# Changing a minibinder against a Rhizobium DUF982 protein

The target is a DUF982 domain-containing protein from Rhizobium.

Target sequence: MARQWWNQPITIECRQVGRYVTINSTERAFHYMLQEWVGEETGEIFEAAKQALLDAREGNVSVDDARSAFLAAAQEAGIFFFKPS

Starting binder sequence: GIIRILRRIARDLRRLLRRVRRRLRRRGLSRRQRRQLRSIENLIENALDYIYEVIDEIEAGNFPPELRGPAAEHARAQLRFISRKFRRFLRRNP

Folding the sequences together gives this model.
């Protein structure tokens, strides 16, 4: 099974305070939104990011666009994350 | 190659982890200080988990060669970030 690897991983804060995970694939990002998301789970940007990740898995949206949508949602929710670039 | 670089970063992270854990064993830590140190410990543990996952995937043939450099870059950036965070903690908490 091939994963949709991200060439620029991110390290992001989890629901449990002081815990972090490194997201390096589309599937991991989607799982994070389901299990660890600390912000609003009903907003337009949140839903767009979820859909972009699903669309990327189906090949309908680029991996980079899905990653950008995910980061936009995390920024809007005020979730701390670290990326090297 | 890249696995050797990743193992070196992991070794540096393990060394840093020992320093953080040694500081956690001090008497007289405030709740805030302990919380900050545990956060740093968690960051190190996550970085190690990430590095070993990447190594495992490379060895299994499941990790694209063109992404190996960027993975090492991220691991290196994590080490730098965590080191700065711990150094700042030590400065503020002599």
């Amino acid at each position: 099974m091939a994963r949709q690897w991200w060439n620029q991983p991110i390290t992001i804060e989890c629901r449990q305070v002081g815990r972090y995970v490194t997201i390096n694939s589309t599937e991991r990002a989607f799982h994070y939104m389901l299990q660890e998301w600390v912000g609003e789970e009903t907003g337009e940007i949140f839903e767009a990011a979820k859909q972009a990740l699903l669309d990327a898995r189906e090949g309908n949206v680029s991996v980079d666009d899905a990653r950008s949508a995910f980061l936009a949602a995390a920024q809007e929710a005020g979730i701390f994350f670290f990326k090297p670039s | 190659g890249i696995i050797r670089i990743l193992r070196r970063i992991a070794r540096d992270l393990r060394r840093l982890l020992r320093r953080v854990r040694r500081r956690l064993r001090r008497r007289g830590l405030s709740r805030r200080q302990r919380r900050q140190l545990r956060s740093i410990e968690n960051l190190i543990e996550n970085a190690l988990d990430y590095i070993y996952e990447v190594i495992d995937e490379i060895e299994a043939g499941n990790f694209p060669p063109e992404l190996r450099g960027p993975a090492a870059e991220h691991a290196r950036a994590q080490l730098r970030f965590i080191s700065r965070k711990f150094r700042r903690f030590l400065r503020r908490n002599p």

Every structure and effect described here comes from computational prediction of the interface, not from measurement.

1. The first candidate combines L43E and L67W, and predicted affinity falls sharply. In the starting binder, L43 on helix 2 rests against target Y20, while L67 on helix 3 lies against target W5 and N7. With both changed, the binder cannot be placed reliably. A charge beside the tyrosine or extra bulk beside the tryptophan could be responsible, and the starting design remains the current lead.

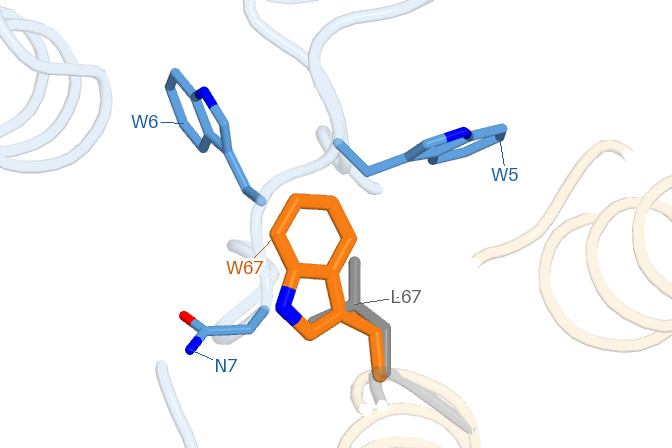
L67W beside target W5, W6 and N7, with the old side chain in gray, the new one in orange and target residues in blue. In every panel, a dashed line is a polar contact in that particular model; only those that persist from model to model count as bonds in the text.

2. N46D, on helix 2, is predicted to boost binding. The asparagine touches target Y20 and V21 and hydrogen bonds to both the backbone and side chain of target T22. Aspartate keeps all of this and also nestles against T22. A carboxylate is a strong hydrogen bond acceptor, so it plausibly suits the backbone NH and hydroxyl on this target strand better than an amide does. This candidate becomes the current lead.

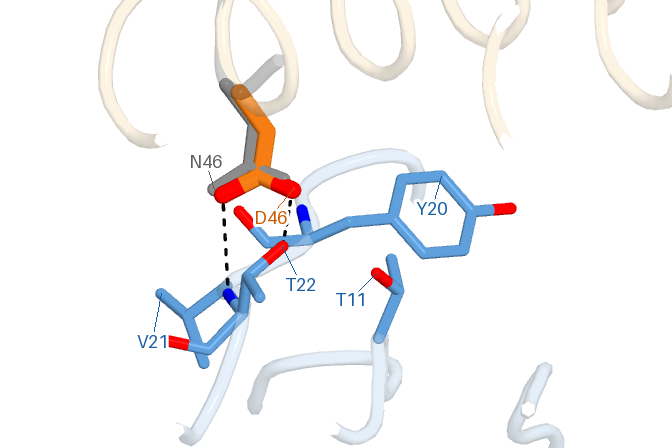
N46D with target T11, Y20, V21 and T22.

3. L43K is computed to be strongly unfavorable. Where leucine lies against target Y20, lysine leaves the binder without a dependable pose. Here the change at 43 is enough by itself, and both charges have now appeared in badly affected candidates, which suggests that this tyrosine needs a nonpolar neighbor. The current lead keeps L43.

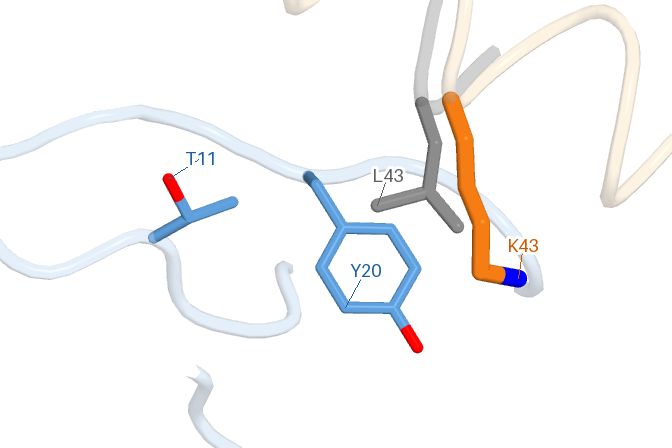
L43K with target T11 and Y20.

4. With H74F, on helix 3, predicted binding is essentially unchanged. Histidine sits among target P9, I10, F82 and P84 and hydrogen bonds to target T11. Phenylalanine meets target P9, T22 and P84 but cannot make that bond, and binder Q78 loses its own bond to target T22. The more hydrophobic ring may roughly repay the lost polar contacts. The current lead stays as it is.

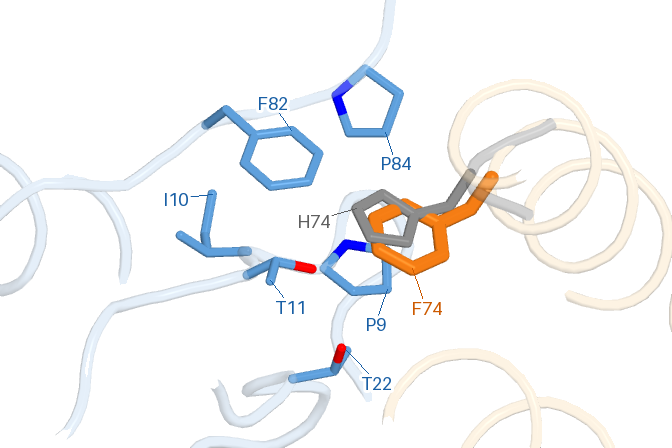
H74F among target P9, I10, T11, T22, F82 and P84.

5. Together, N42D and F63W are predicted to diminish binding greatly. On helix 2, the aspartate still touches target G18 and R19, but its hydrogen bond goes to the backbone of target Y20 instead of G18. In the binder's loop, tryptophan contacts target W5, as phenylalanine does. These modest differences do not explain so large a loss or say which change causes it, and neither is kept.

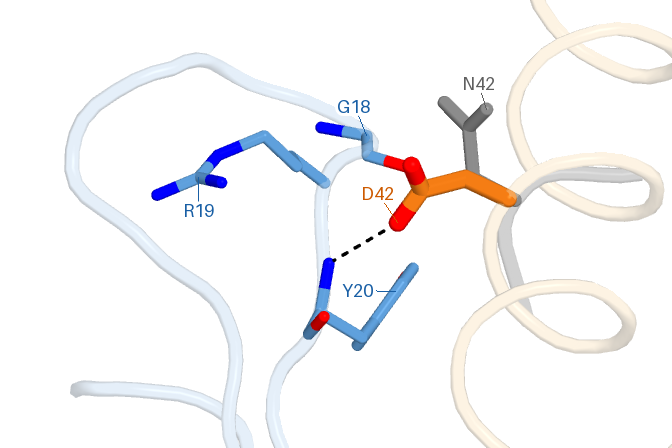
N42D with target G18, R19 and Y20.

6. For F63R, predicted affinity falls steeply. Arginine still reaches target W5, but contacts fray elsewhere: binder E57 no longer lies against W5, binder E53 loses its salt bridge to target R3, and binder Y50 leaves target N24. The phenylalanine probably helps hold this end of the interface in place, and a positive charge may also disturb the salt bridges nearby. F63 stays.

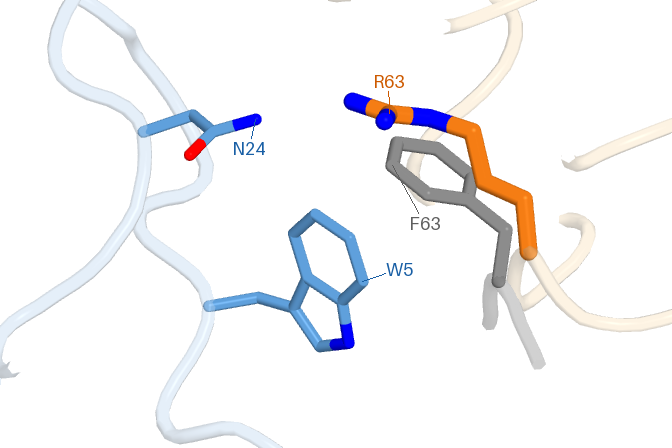
F63R with target W5 and N24.

7. The pair D46T and H74Y is computed to be unfavorable. Threonine preserves the hydrogen bonds to target T22 but gives up aspartate's close fit along Y20, V21 and T22. Tyrosine keeps the bond to target T11 and the contacts with P9 and P84, exchanging I10 and F82 for T22. Binder Q78 also loses its bond to target T22, and binder N42 switches its bond from the backbone of target G18 to that of Y20. The looser fit at 46 is a reasonable suspect, though the changes cannot be separated. Both are dropped.

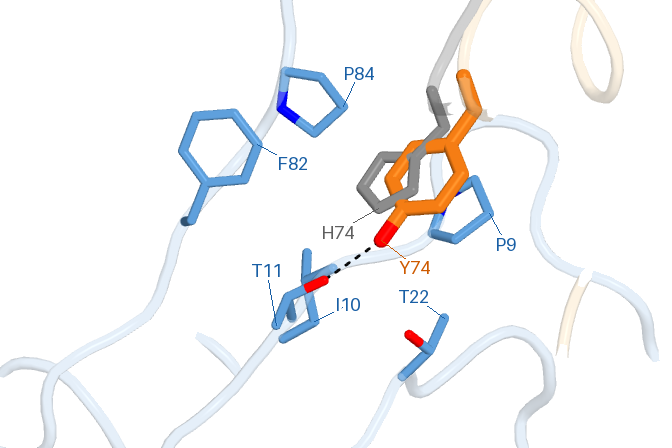
H74Y among target P9, I10, T11, T22, F82 and P84.

8. With L67P, predicted binding is reduced. Leucine contacts target W5 and N7, whereas proline finds no lasting partner, and the hydrogen bond from the backbone of binder N62 to target W5 disappears too. Proline has less reach and restricts the backbone, so it may reshape the turn into helix 3 that cradles this tryptophan. The current lead retains L67.

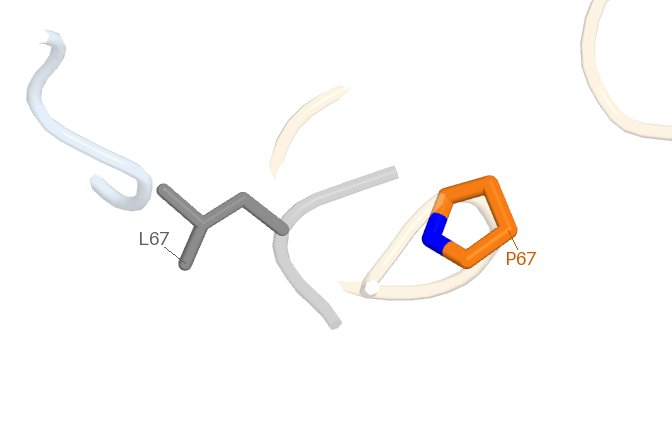
L67P, with the old binder superimposed on the new pose and no target residue near enough to draw.

9. When H74F is combined with F81Y, predicted affinity rises. F74 again trades histidine's bond to target T11 for a seat against P9, T22 and P84. Farther along helix 3, residue 81 touches target F82 both before and after. Because H74F alone makes no clear difference in candidate 4, the gain points to F81Y, at least alongside F74. The new hydroxyl has no evident partner on the target, so the contacts leave the reason open. Both changes enter the current lead.

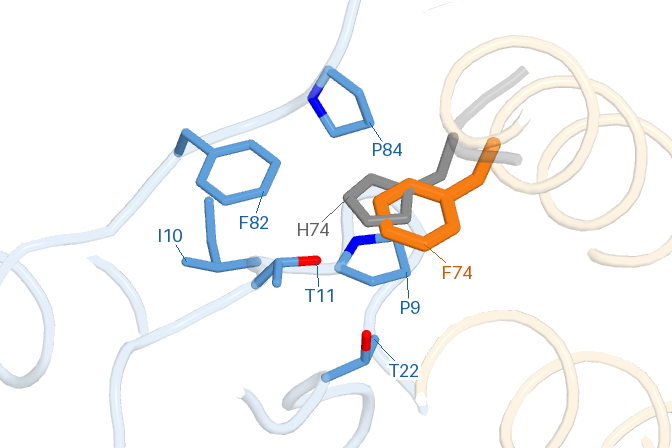
H74F with target P9, I10, T11, T22, F82 and P84 around it.

10. N42G is predicted to boost binding greatly. Asparagine hydrogen bonds to the backbone of target G18 and leans on G18 and R19, while glycine only grazes G18 and Y20. Meanwhile binder Y81 gains a contact with target F80. Glycine usually costs helix stability, and a hydrogen bond is lost as well, so one reading is that the side chain is in the way and its removal lets the binder settle better. The current lead now carries G42.

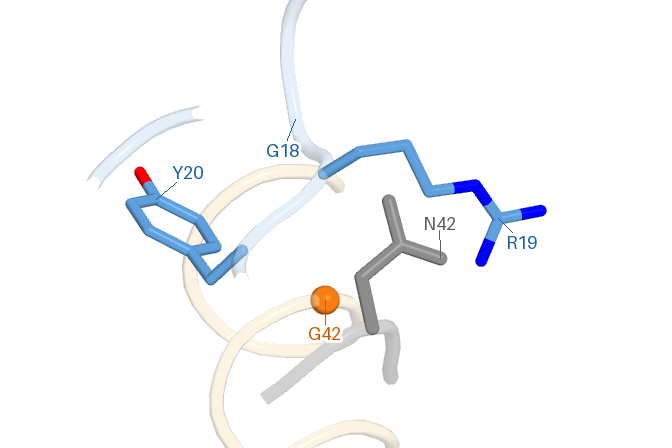
N42G beside target G18, R19 and Y20.

11. E45Q leaves predicted affinity about where it is. Neither glutamate nor glutamine at this helix 2 position makes a persistent contact with the target, so the charge appears to matter little. The change is not carried forward.

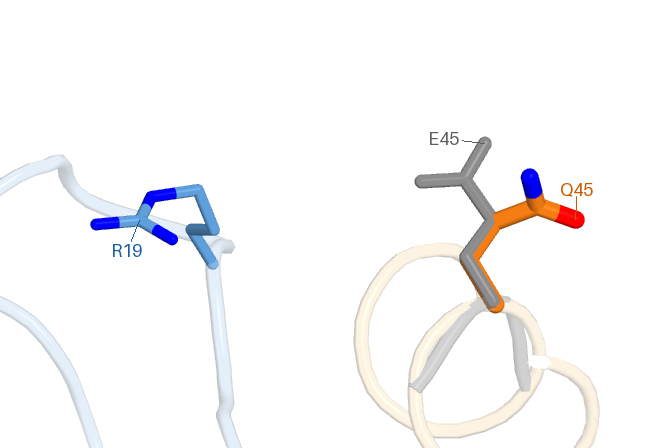
E45Q with target R19.

12. Y81V is computed to be unfavorable. Tyrosine spans target F80 and F82, but valine only brushes F82, and binder F74 loses touch with target I10. A short, branched side chain seems a poor substitute for the ring on this aromatic patch, and valine is also less at home in a helix. Y81 stays.

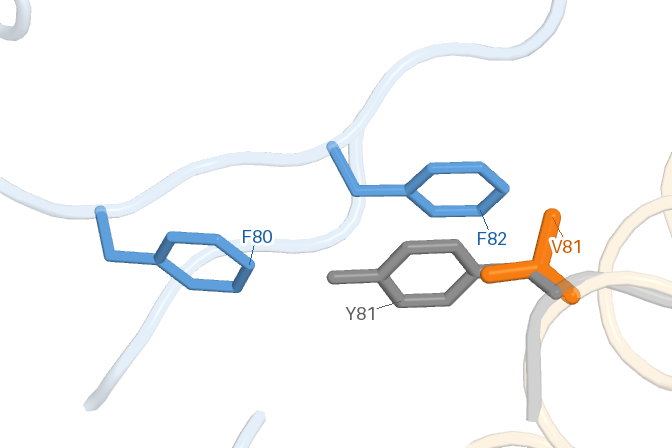
Y81V with target F80 and F82.

13. With E45Y, predicted binding is much the same. Even a large aromatic side chain finds no steady hold on the target from here, just as glutamate finds none. Taken with E45Q, this suggests that position 45 lies outside the working interface. The current lead keeps E45.

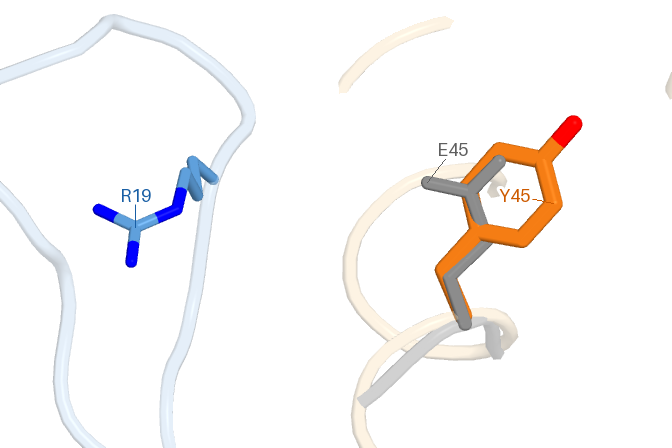
E45Y with target R19.

14. F63M is computed to be about neutral. Methionine lies against target W5 just as phenylalanine does. Set beside the arginine result, this suggests that the loop position needs a suitably sized hydrophobic side chain, though not necessarily a ring. The current lead is left alone.

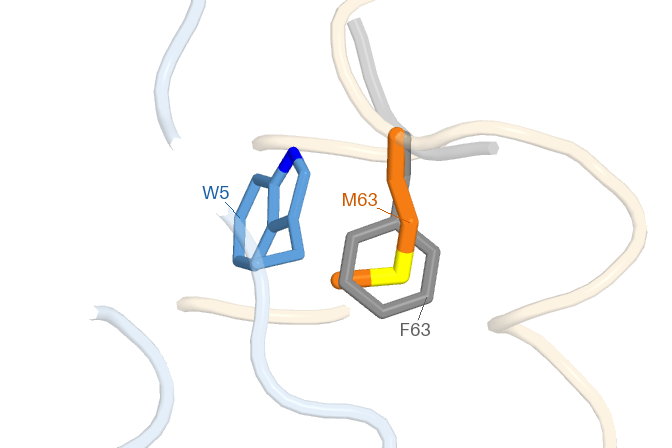
F63M beside target W5.

15. Y50F and E53F come together on helix 2, and predicted affinity falls sharply. In the current lead, Y50 rests on target P9, T22 and N24, while E53 forms salt bridges with target R3 and R28 and a hydrogen bond with N24. The changed binder adopts a different pose, with F50 against target F80 and F53 making no stable contact. Losing the charged anchor is a plausible cause, but the tyrosine hydroxyl goes at the same time, so neither can be singled out. Both changes are discarded.

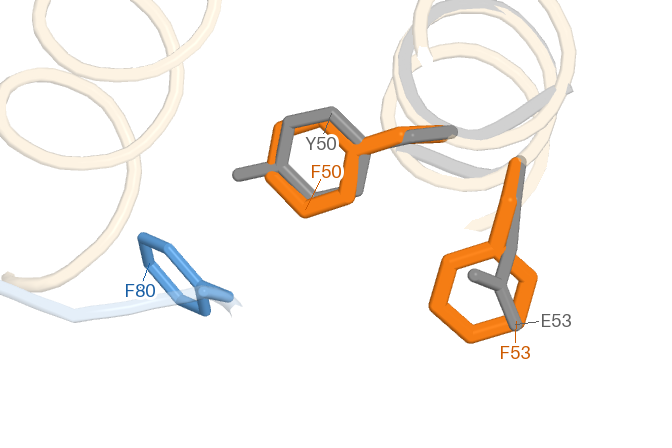
Y50F and E53F with target F80, the old binder superimposed on the new pose.

16. For F74Y with Y81A, predicted binding is roughly unchanged. Y74 keeps target P9, T22 and P84, lets go of I10 and F82, and hydrogen bonds to the backbone and side chain of T11. A81 loses target F80 but touches F82 and P84. Binder L43 and I82 now reach target F82, and binder Q78 reaches target P84. The new bonds and the neighbors closing in may make up for the missing ring, so Y81 is dispensable in this setting. The current lead does not change.

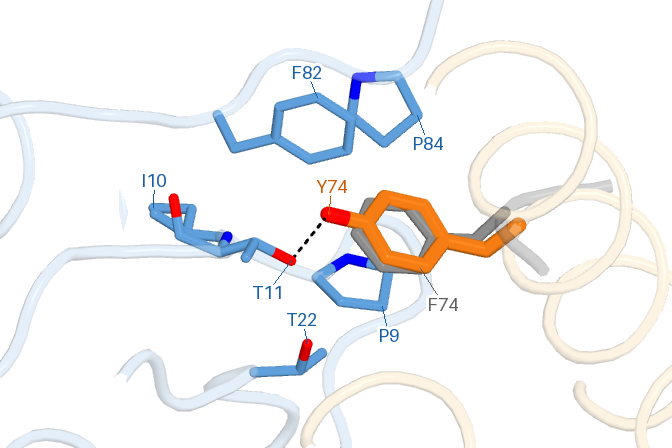
F74Y among target P9, I10, T11, T22, F82 and P84.

17. F74H with Y81L is predicted to diminish binding. Histidine regains the hydrogen bond to target T11 but loses I10 and T22, and leucine holds target F82 without reaching F80. Unlike the previous candidate, this one gains no contacts elsewhere to offset the losses. Either change may contribute, and neither is kept.

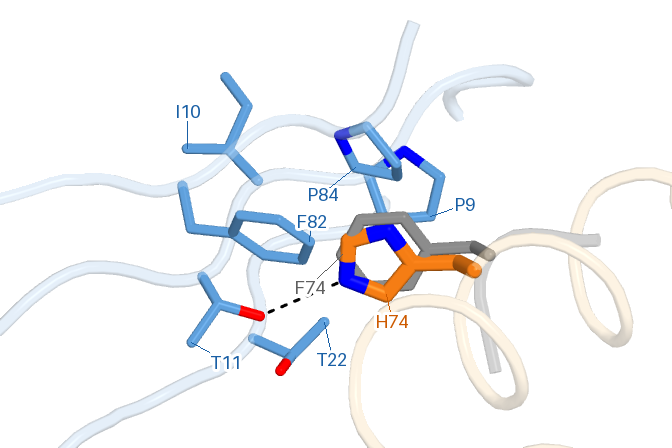
F74H among target P9, I10, T11, T22, F82 and P84.

18. With Y81M alone, predicted affinity falls. Methionine touches target F82 but not F80. Binder L43 and K85 pick up contacts with target F82, yet binder F74 loses target I10 and F82, and binder A77 loses target P84. As with valine, hydrophobicity alone seems insufficient: while residue 74 is phenylalanine, the tyrosine appears both to cover target F80 and to help seat helix 3. The current lead retains Y81.

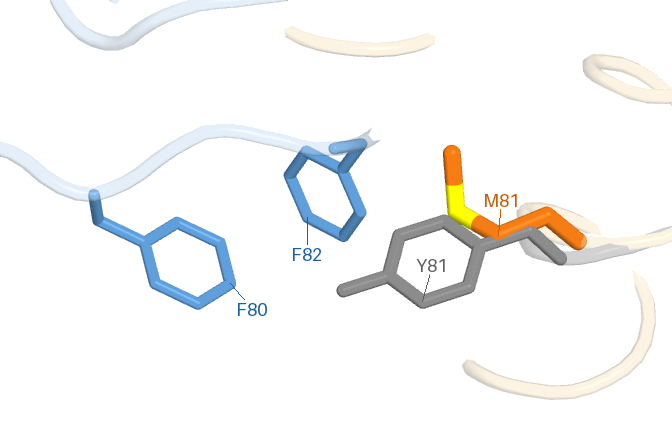
Y81M with target F80 and F82.

19. L43F makes no appreciable difference to predicted binding. Phenylalanine keeps leucine's contact with target Y20 and extends to T11 and F82, and binder A77 and Q78 also meet target F82. The position evidently accommodates a larger nonpolar side chain, though the contacts do not show why the added packing brings no gain. L43 stays.

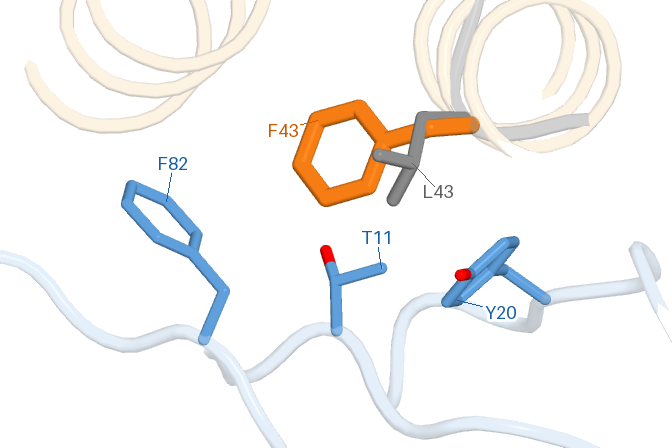
L43F with target T11, Y20 and F82.

The best design overall is candidate 10, which carries N42G, N46D, H74F and F81Y. Its predicted binding is greatly improved over the start, and its interface is modelled with confidence.

Final binder sequence: GIIRILRRIARDLRRLLRRVRRRLRRRGLSRRQRRQLRSIEGLIEDALDYIYEVIDEIEAGNFPPELRGPAAEFARAQLRYISRKFRRFLRRNP

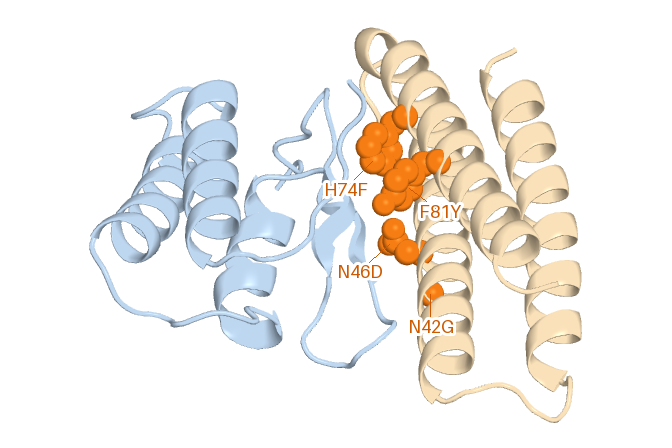
The whole final complex, with the target in pale blue, the binder in pale orange and the side chains that differ from the start as orange spheres.

Along the target strand from Y20 to T22, the predictions favor aspartate at binder position 46, which combines hydrogen bonds to T22 with a close fit, and a nonpolar leucine or phenylalanine at 43 against Y20. Next to target G18 they favor glycine at 42, even at the price of a hydrogen bond. Binder S39 bonds to target Y20, and binder Q78 to target T11 and T22, although neither position is varied. The predictions also favor keeping binder Y50 and E53, tested only as a pair, with E53 and E57 supplying negative charge opposite the target's arginines.

Around target W5, the preference is for hydrophobic binder residues: phenylalanine or methionine at 63 and leucine at 67. On the surface formed by target P9, F80, F82 and P84, the favored binder pair is F74 with Y81, and Y74 with A81 is computed to do about as well. Binder position 45 tolerates both substitutions tried.

The predictions argue against a charge at binder position 43, arginine at 63, proline at 67, phenylalanines at both 50 and 53, and valine or methionine in place of Y81. They also favor well-matched contacts over simply more of them, since enlarging residue 43 adds contacts without improving predicted binding, whereas removing the side chain at 42 gives the largest predicted gain.